A valine in a β-strand, its backbone open to hydrogen bonding, marks the site on the bacterial GrdX family protein that is targeted here by a nanobody. Hydrophobic neighbours along the strand, a short helix and acidic residues in the flanking loops make up most of the surrounding surface.

The target sequence is: MERVIITNNPRVLSQYEKVIYIDSDMRDVLVKTRSLIHSGSRLVTYPLGASLRVLFSPYRSIVVDVGDGDMDLEHVEIIETSIVKYDQHMNTRNVDVKNASDYAFIDLELLKSALVESGQAVG

The starting nanobody is: QVQLQESGGGLVQAGGSLRLSCAASGTTLKIIYMGWYRQAPGKERELVAGIISSGTAVYADSVKSRFTISRDNAKNTVYLQMNSLKPEDTAVYYCAAVLRRYITQRYWGQGTQVTVSS

Here is the predicted structure of the unmutated complex.
């Protein structure tokens, strides 16, 4: 499997080599991730993270091990649940485009932290 | 294969300005990102500024108010306007381009020297 970042964040695109770049909103990042998971790829990071405050962000980065093996049903449930949660949360709310540059930086820092915590990318 | 032609580097006094250009050729694929990076002796290459094809730009904090990146999509050319130059901006400046593929593929220019005298 090849470890790849699925992202719409230009700050991530500017700093990482192995990227699938989505020039669209956060929901399309989740949808691309879903397509990969259904085709046998595996999640390395959670699609929505731990904090609901970042759901207003226009940007999201998700780390995936790209493969074509058997579908991981636990990861399928995680990505499907994440899309439902995103849609429910954003049904009555707007993306915070005013602070987009701050969210781009936050998303990059969360991605860096997640890669360190996985330990496998460093070690 | 993709070729990146950089120009505009040189020697300038502190407080001065330079404009870097980088033209990409050798591909029919969309170039989704172009950016400028710099590397001073003994240091790692760092992002200076980058811009995606839709026009969204990102900047390193150290250059945010002084440098402006712009792009001409028709010419596949990126520009870096560098104002209020400081000796700390002295480095080799590299252009990079990222092509739209399934997984992105990054290409680098040869670099152009920028030297800011105090």
């Amino acid at each position: 499997m090849e470890r790849v970042i699925i992202t719409n964040n230009p700050r991530v695109l500017s700093q990482y080599e192995k990227v699938i770049y989505i020039d669209s909103d956060m929901r399309d990042v989740l949808v691309k991730t879903r397509s990969l998971i259904h085709s046998g790829s595996r999640l390395v990071t959670y699609p929505l993270g731990a904090s609901l405050r970042v759901l207003f962000s226009p940007y999201r980065s998700i780390v995936v091990d790209v493969g074509d093996g058997d579908m991981d049903l636990e990861h399928v449930e995680i990505i499907e649940t994440s899309i439902v949660k995103y849609d429910q949360h954003m049904n009555t709310r707007n993306v915070d485009v005013k602070n987009a540059s701050d969210y781009a930086f936050i998303d990059l820092e969360l991605l860096k932290s997640a890669l360190v915590e996985s330990g496998q990318a460093v070690g | 294969q993709v070729q990146l032609q950089e120009s505009g580097g040189g020697l300038v006094q502190a407080g001065g300005s330079l404009r870097l250009s980088c033209a990409a050729s050798g591909t029919t694929l969309k170039i989704i990102y172009m950016g400028w990076y710099r590397q001073a002796p003994g240091k790692e290459r760092e992002l200076v500024a980058g811009i995606i094809s839709s026009g969204t730009a990102v900047y390193a904090d150290s250059v945010k108010s002084r440098f402006t990146i712009s792009r001409d999509n028709a010419k596949n050319t990126v520009y870096l306007q560098m104002n209020s130059l400081k000796p700390e901006d002295t480095a080799v400046y590299y252009c990079a381009a990222v092509l739209r593929r399934y997984i992105t593929q990054r290409y680098w220019g040869q670099g152009t020297q920028v030297t800011v005298s105090s």

Residues are numbered sequentially along each chain, not by an antibody scheme. All structures and effects are computed, and none is measured experimentally.

In the starting model, Thr104 in the binder's CDR3 pairs backbone to backbone with that valine, Val19. Nearby, binder Tyr102 and Ile103 cover target Ile20, and binder Arg106 forms a salt bridge with target Glu17. CDR1, CDR2 and the framework meet the target helix between Pro10 and Ser14. Each trial modifies the baseline, meaning the best design so far, and is compared with it.

The first trial, Tyr33→Ser, shortens a CDR1 residue that rests against Leu13 and Ser14 of the target helix. The substitution is predicted to be strongly deleterious and is discarded. The variant cannot be placed reliably on the target, so its contacts are unknown, but serine is probably too small to cover the helix as the ring does.

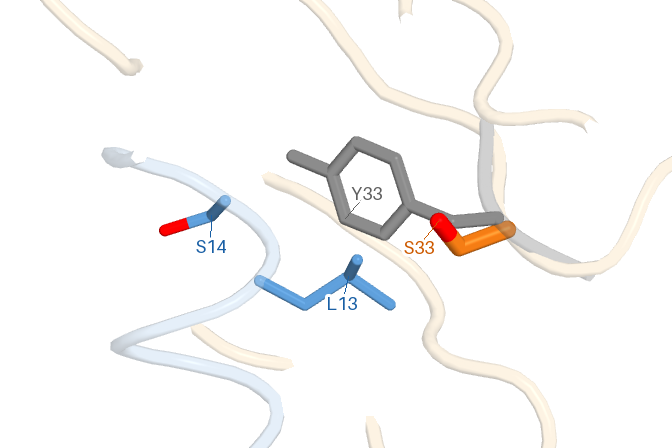
Tyr33→Ser is laid onto the earlier pose beside target Leu13 and Ser14, with the old side chain in gray, the new one in orange and target residues in blue. The close-ups each come from a single predicted structure, whose polar contacts are dashed; the text goes by what most predictions agree on, which may be fewer bonds.

Ser54→Arg alters a CDR2 residue that only grazes target Asp23. The variant ranks better and becomes the baseline. Arginine lies against Asp23 and forms a salt bridge with it, while binder Thr104 gains packing against target Val19. The likely benefit is a positive charge on a side chain long enough to reach the carboxylate.

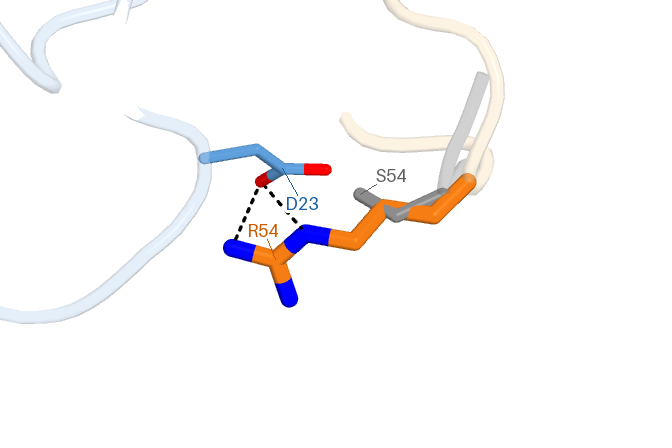
Ser54→Arg is shown with target Asp23.

In CDR3, Tyr102→Val replaces the ring that lies on target Ile20. This is predicted to impair binding, so tyrosine stays. Valine makes only glancing contact with target Val19 and Ile20, which suggests that a hydrophobic residue here also needs reach.

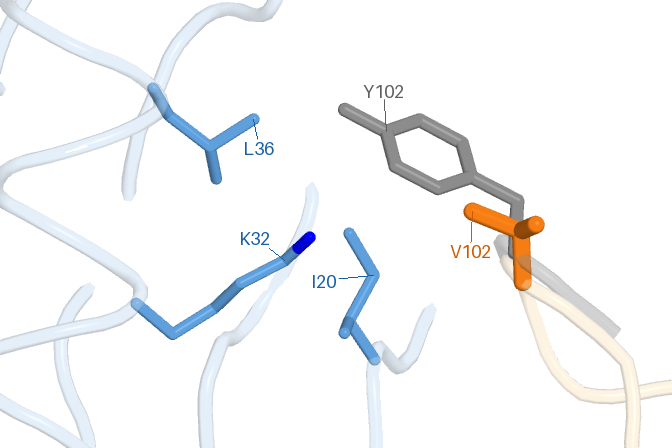
Tyr102→Val is shown with target Ile20, Lys32 and Leu36.

Thr104→Val removes the CDR3 hydroxyl that hydrogen-bonds to the backbone of target Glu17 and Val19. The predicted effect is neutral, and the baseline is unchanged. Valine keeps the backbone pairing and sits against target Leu13 and Val19, although binder Ile103 loses its packing with target Val4 and Ile20. The nonpolar contact of a similarly shaped residue may roughly offset the losses.

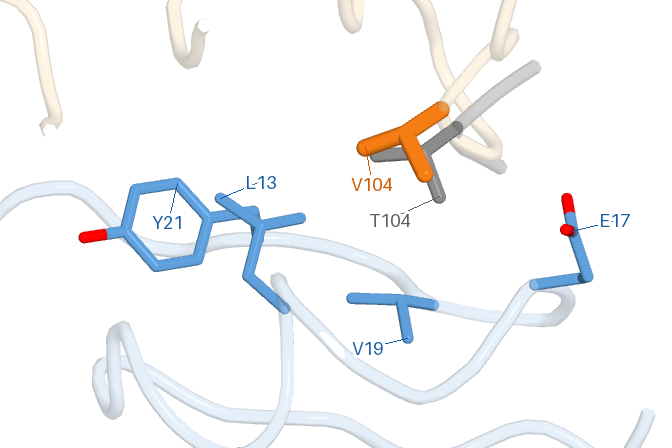
Thr104→Val is shown with target Leu13, Glu17, Val19 and Tyr21.

Tyr33→Phe + Tyr102→Phe takes the hydroxyl from both rings, the first lying on target Leu13 and Ser14 and the second on target Ile20. The pair is predicted to be beneficial, and both substitutions are carried forward. Phe33 preserves the helix contacts, while Phe102 touches target Leu36 as well as Ile20. A less polar ring plausibly suits that aliphatic patch, but the gain cannot be assigned to either substitution alone.

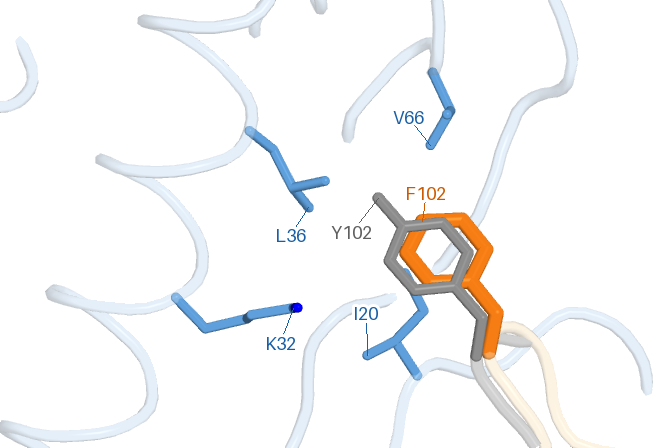
Tyr102→Phe is shown with target Ile20, Lys32, Leu36 and Val66.

Thr104→Lys puts a long cationic side chain where threonine bonds to the backbone of target Glu17 and Val19. The variant ranks far worse and is dropped. No dependable model of the complex emerges. Lysine presumably fits poorly where the two backbones approach so closely, and its charge would be costly to bury.

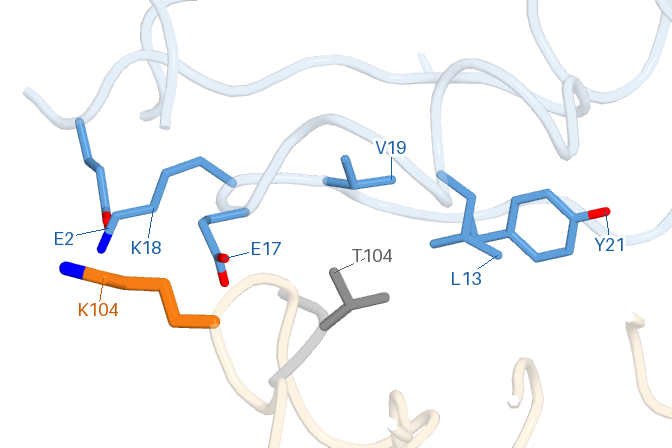
Thr104→Lys is laid onto the earlier pose among target Glu2, Leu13, Glu17, Lys18, Val19 and Tyr21.

The binder's Tyr59→Trp enlarges a CDR2 residue whose backbone hydrogen-bonds to target Arg11. The change is predicted to be harmless but brings no gain, and it is not adopted. Tryptophan makes the same bond, as expected of a contact that does not involve the binder's side chain.

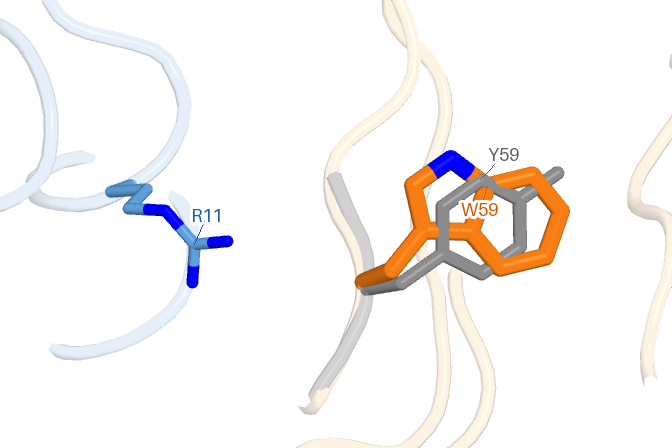
Binder Tyr59→Trp is shown with target Arg11.

Ile32→Thr + Tyr59→Glu changes that position together with a CDR1 isoleucine that touches target Leu13 and Tyr21. The predicted effect is negative, and neither substitution is kept. Glu59 retains the backbone bond to target Arg11, whereas Thr32 keeps Tyr21 but loses Leu13. Reduced hydrophobic packing at position 32 is a plausible cause, although this trial does not separate the two changes.

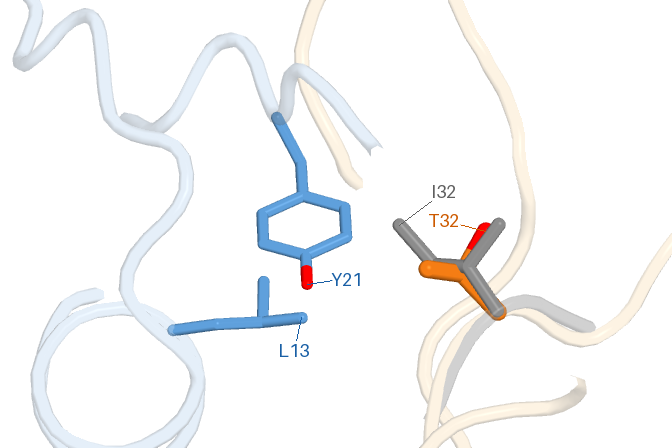
Ile32→Thr is shown with target Leu13 and Tyr21.

Arg100→Asp reverses the charge of a CDR3 residue that has no persistent contact with the target. The substitution is predicted to improve binding and enters the baseline. Aspartate makes no lasting contact either, so the contacts do not explain the result. An effect on loop conformation or overall charge is possible.

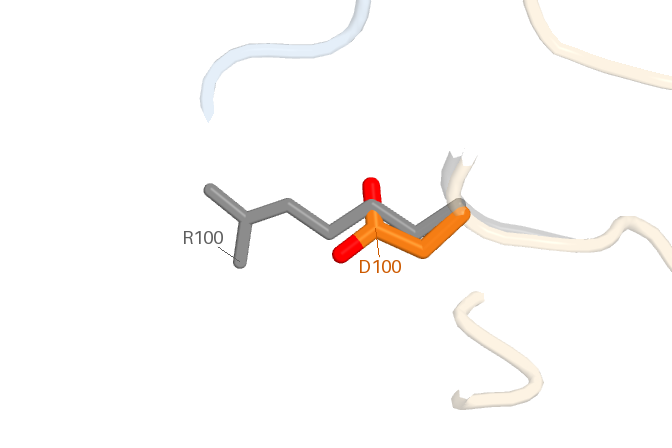
Arg100→Asp is shown with no target residue near enough to be drawn.

Thr56→Ile adds hydrophobic character to a CDR2 residue that brushes Pro10 and Tyr59 of the target. The variant ranks about level with the baseline, and threonine remains. Isoleucine touches the same residues just as lightly, probably burying too little surface to matter.

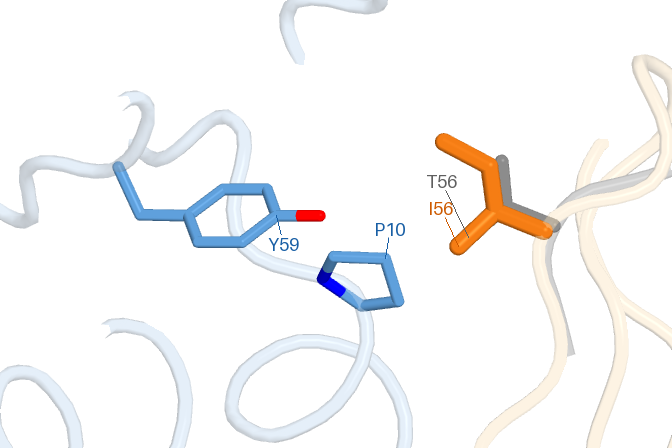
Thr56→Ile is shown with target Pro10 and Tyr59.

Also in CDR2, Ser53→Asp modifies a residue in marginal contact with target Asp23. The substitution is predicted to be neutral and is not retained. It brings a negative charge close to that of Asp23 without evident penalty, perhaps because solvent or the adjacent binder Arg54 tempers the repulsion.

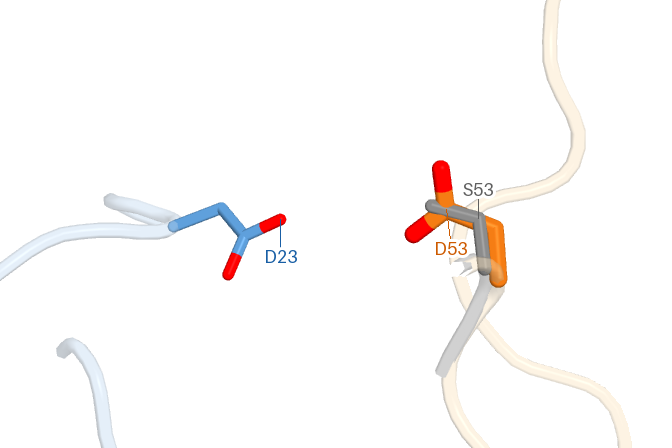
Ser53→Asp is shown with target Asp23.

Ile32→Leu exchanges the CDR1 side chain that spans target Leu13 and Tyr21 for its isomer. This is predicted to be harmful, and isoleucine is kept. Like threonine before it, leucine holds on to Tyr21 and loses Leu13. Reaching both seems to depend on isoleucine's combination of length and β-branching.

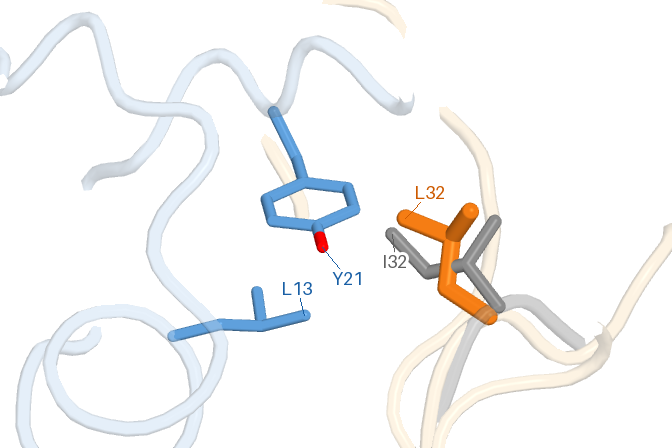
Ile32→Leu is shown with target Leu13 and Tyr21.

Tyr59→Leu removes the ring from the binder residue whose backbone bonds to target Arg11. Predicted binding is essentially unchanged, and the baseline stands. The bond persists, and binder Val58 gains contact with target Pro10 to no clear advantage. The side chain at position 59 again appears to matter little.

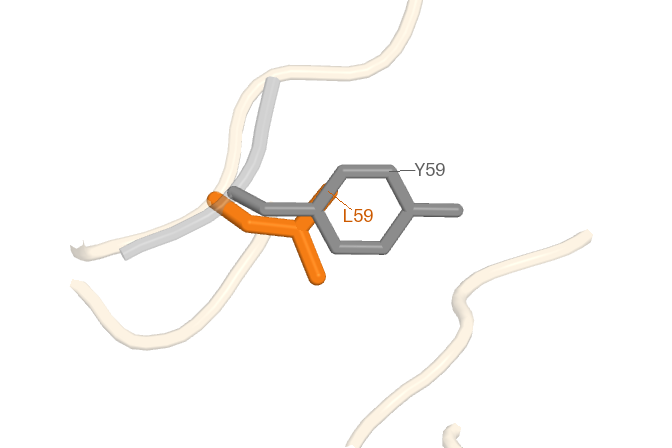
Binder Tyr59→Leu is shown with no target residue near enough to be drawn.

Thr104→Val now recurs on a baseline that has since acquired Phe33, Phe102 and Asp100, with threonine still bonded to the backbone of target Glu17 and Val19. This time the variant ranks worse, and it is set aside. As before, valine keeps the backbone pairing and trades the hydroxyl's bonds for packing against target Leu13 and Val19. The balance of that trade may depend on the surrounding residues, but the contacts do not show why it shifts.

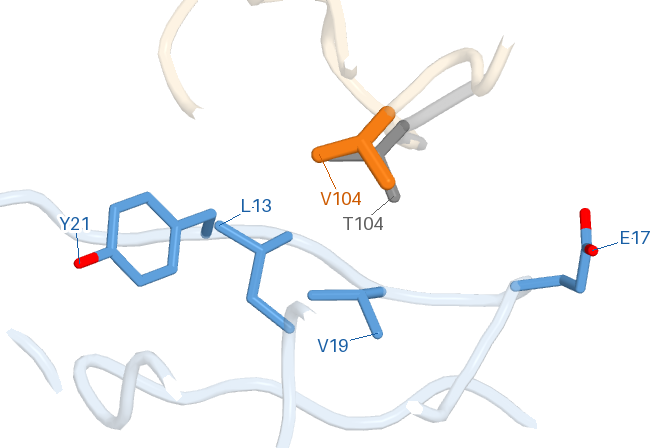
Thr104→Val is shown with target Leu13, Glu17, Val19 and Tyr21.

Thr56→Leu + Thr104→Asp replaces both the threonine that skims target Pro10 and Tyr59 and the one bonded to target Glu17 and Val19. The predicted effect is strongly negative, and the pair is rejected. The variant has no trustworthy bound arrangement. Aspartate is the likelier cause, since a carboxylate cannot donate hydrogen bonds to backbone carbonyls and position 56 tolerates isoleucine, but neither substitution is tested alone.

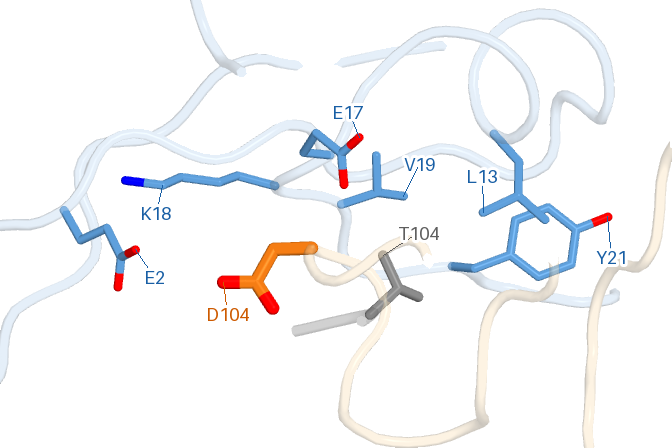
Thr104→Asp is laid onto the earlier pose among target Glu2, Leu13, Glu17, Lys18, Val19 and Tyr21.

The best design overall carries Tyr33→Phe + Ser54→Arg + Arg100→Asp + Tyr102→Phe. It ranks far better than the starting nanobody, and its interface is predicted with confidence.

Its sequence is: QVQLQESGGGLVQAGGSLRLSCAASGTTLKIIFMGWYRQAPGKERELVAGIISRGTAVYADSVKSRFTISRDNAKNTVYLQMNSLKPEDTAVYYCAAVLDRFITQRYWGQGTQVTVSS

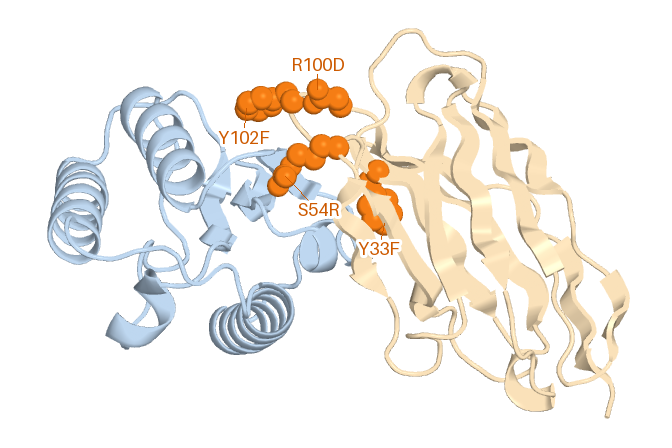
The final complex is shown with the target in pale blue, the binder in pale orange and the side chains that differ from the start as orange spheres.

Against this target, the predictions favor a binder that pairs its backbone with the strand at Val19 and covers the hydrophobic surface on either side. Threonine suits binder position 104, where its hydroxyl also bonds to the target backbone. Aromatic rings are preferred at position 33, over target Leu13 and Ser14, and at position 102, over target Ile20 and Leu36, with phenylalanine at both ranking above tyrosine at both. Isoleucine at position 32 bridges target Leu13 and Tyr21, and arginine at position 54 complements target Asp23. Aspartate is favored over arginine at position 100 for reasons that remain unclear. Binder Tyr37, Leu47, Ile52, Val58, Ile103 and Arg106 also line the modelled interface, although no trial varies them.

Binder positions 53, 56 and 59 accept the single substitutions tried, without benefit. The predictions argue against small residues in place of the rings, leucine and probably threonine at position 32, and the loss of threonine at position 104, especially to a charged side chain.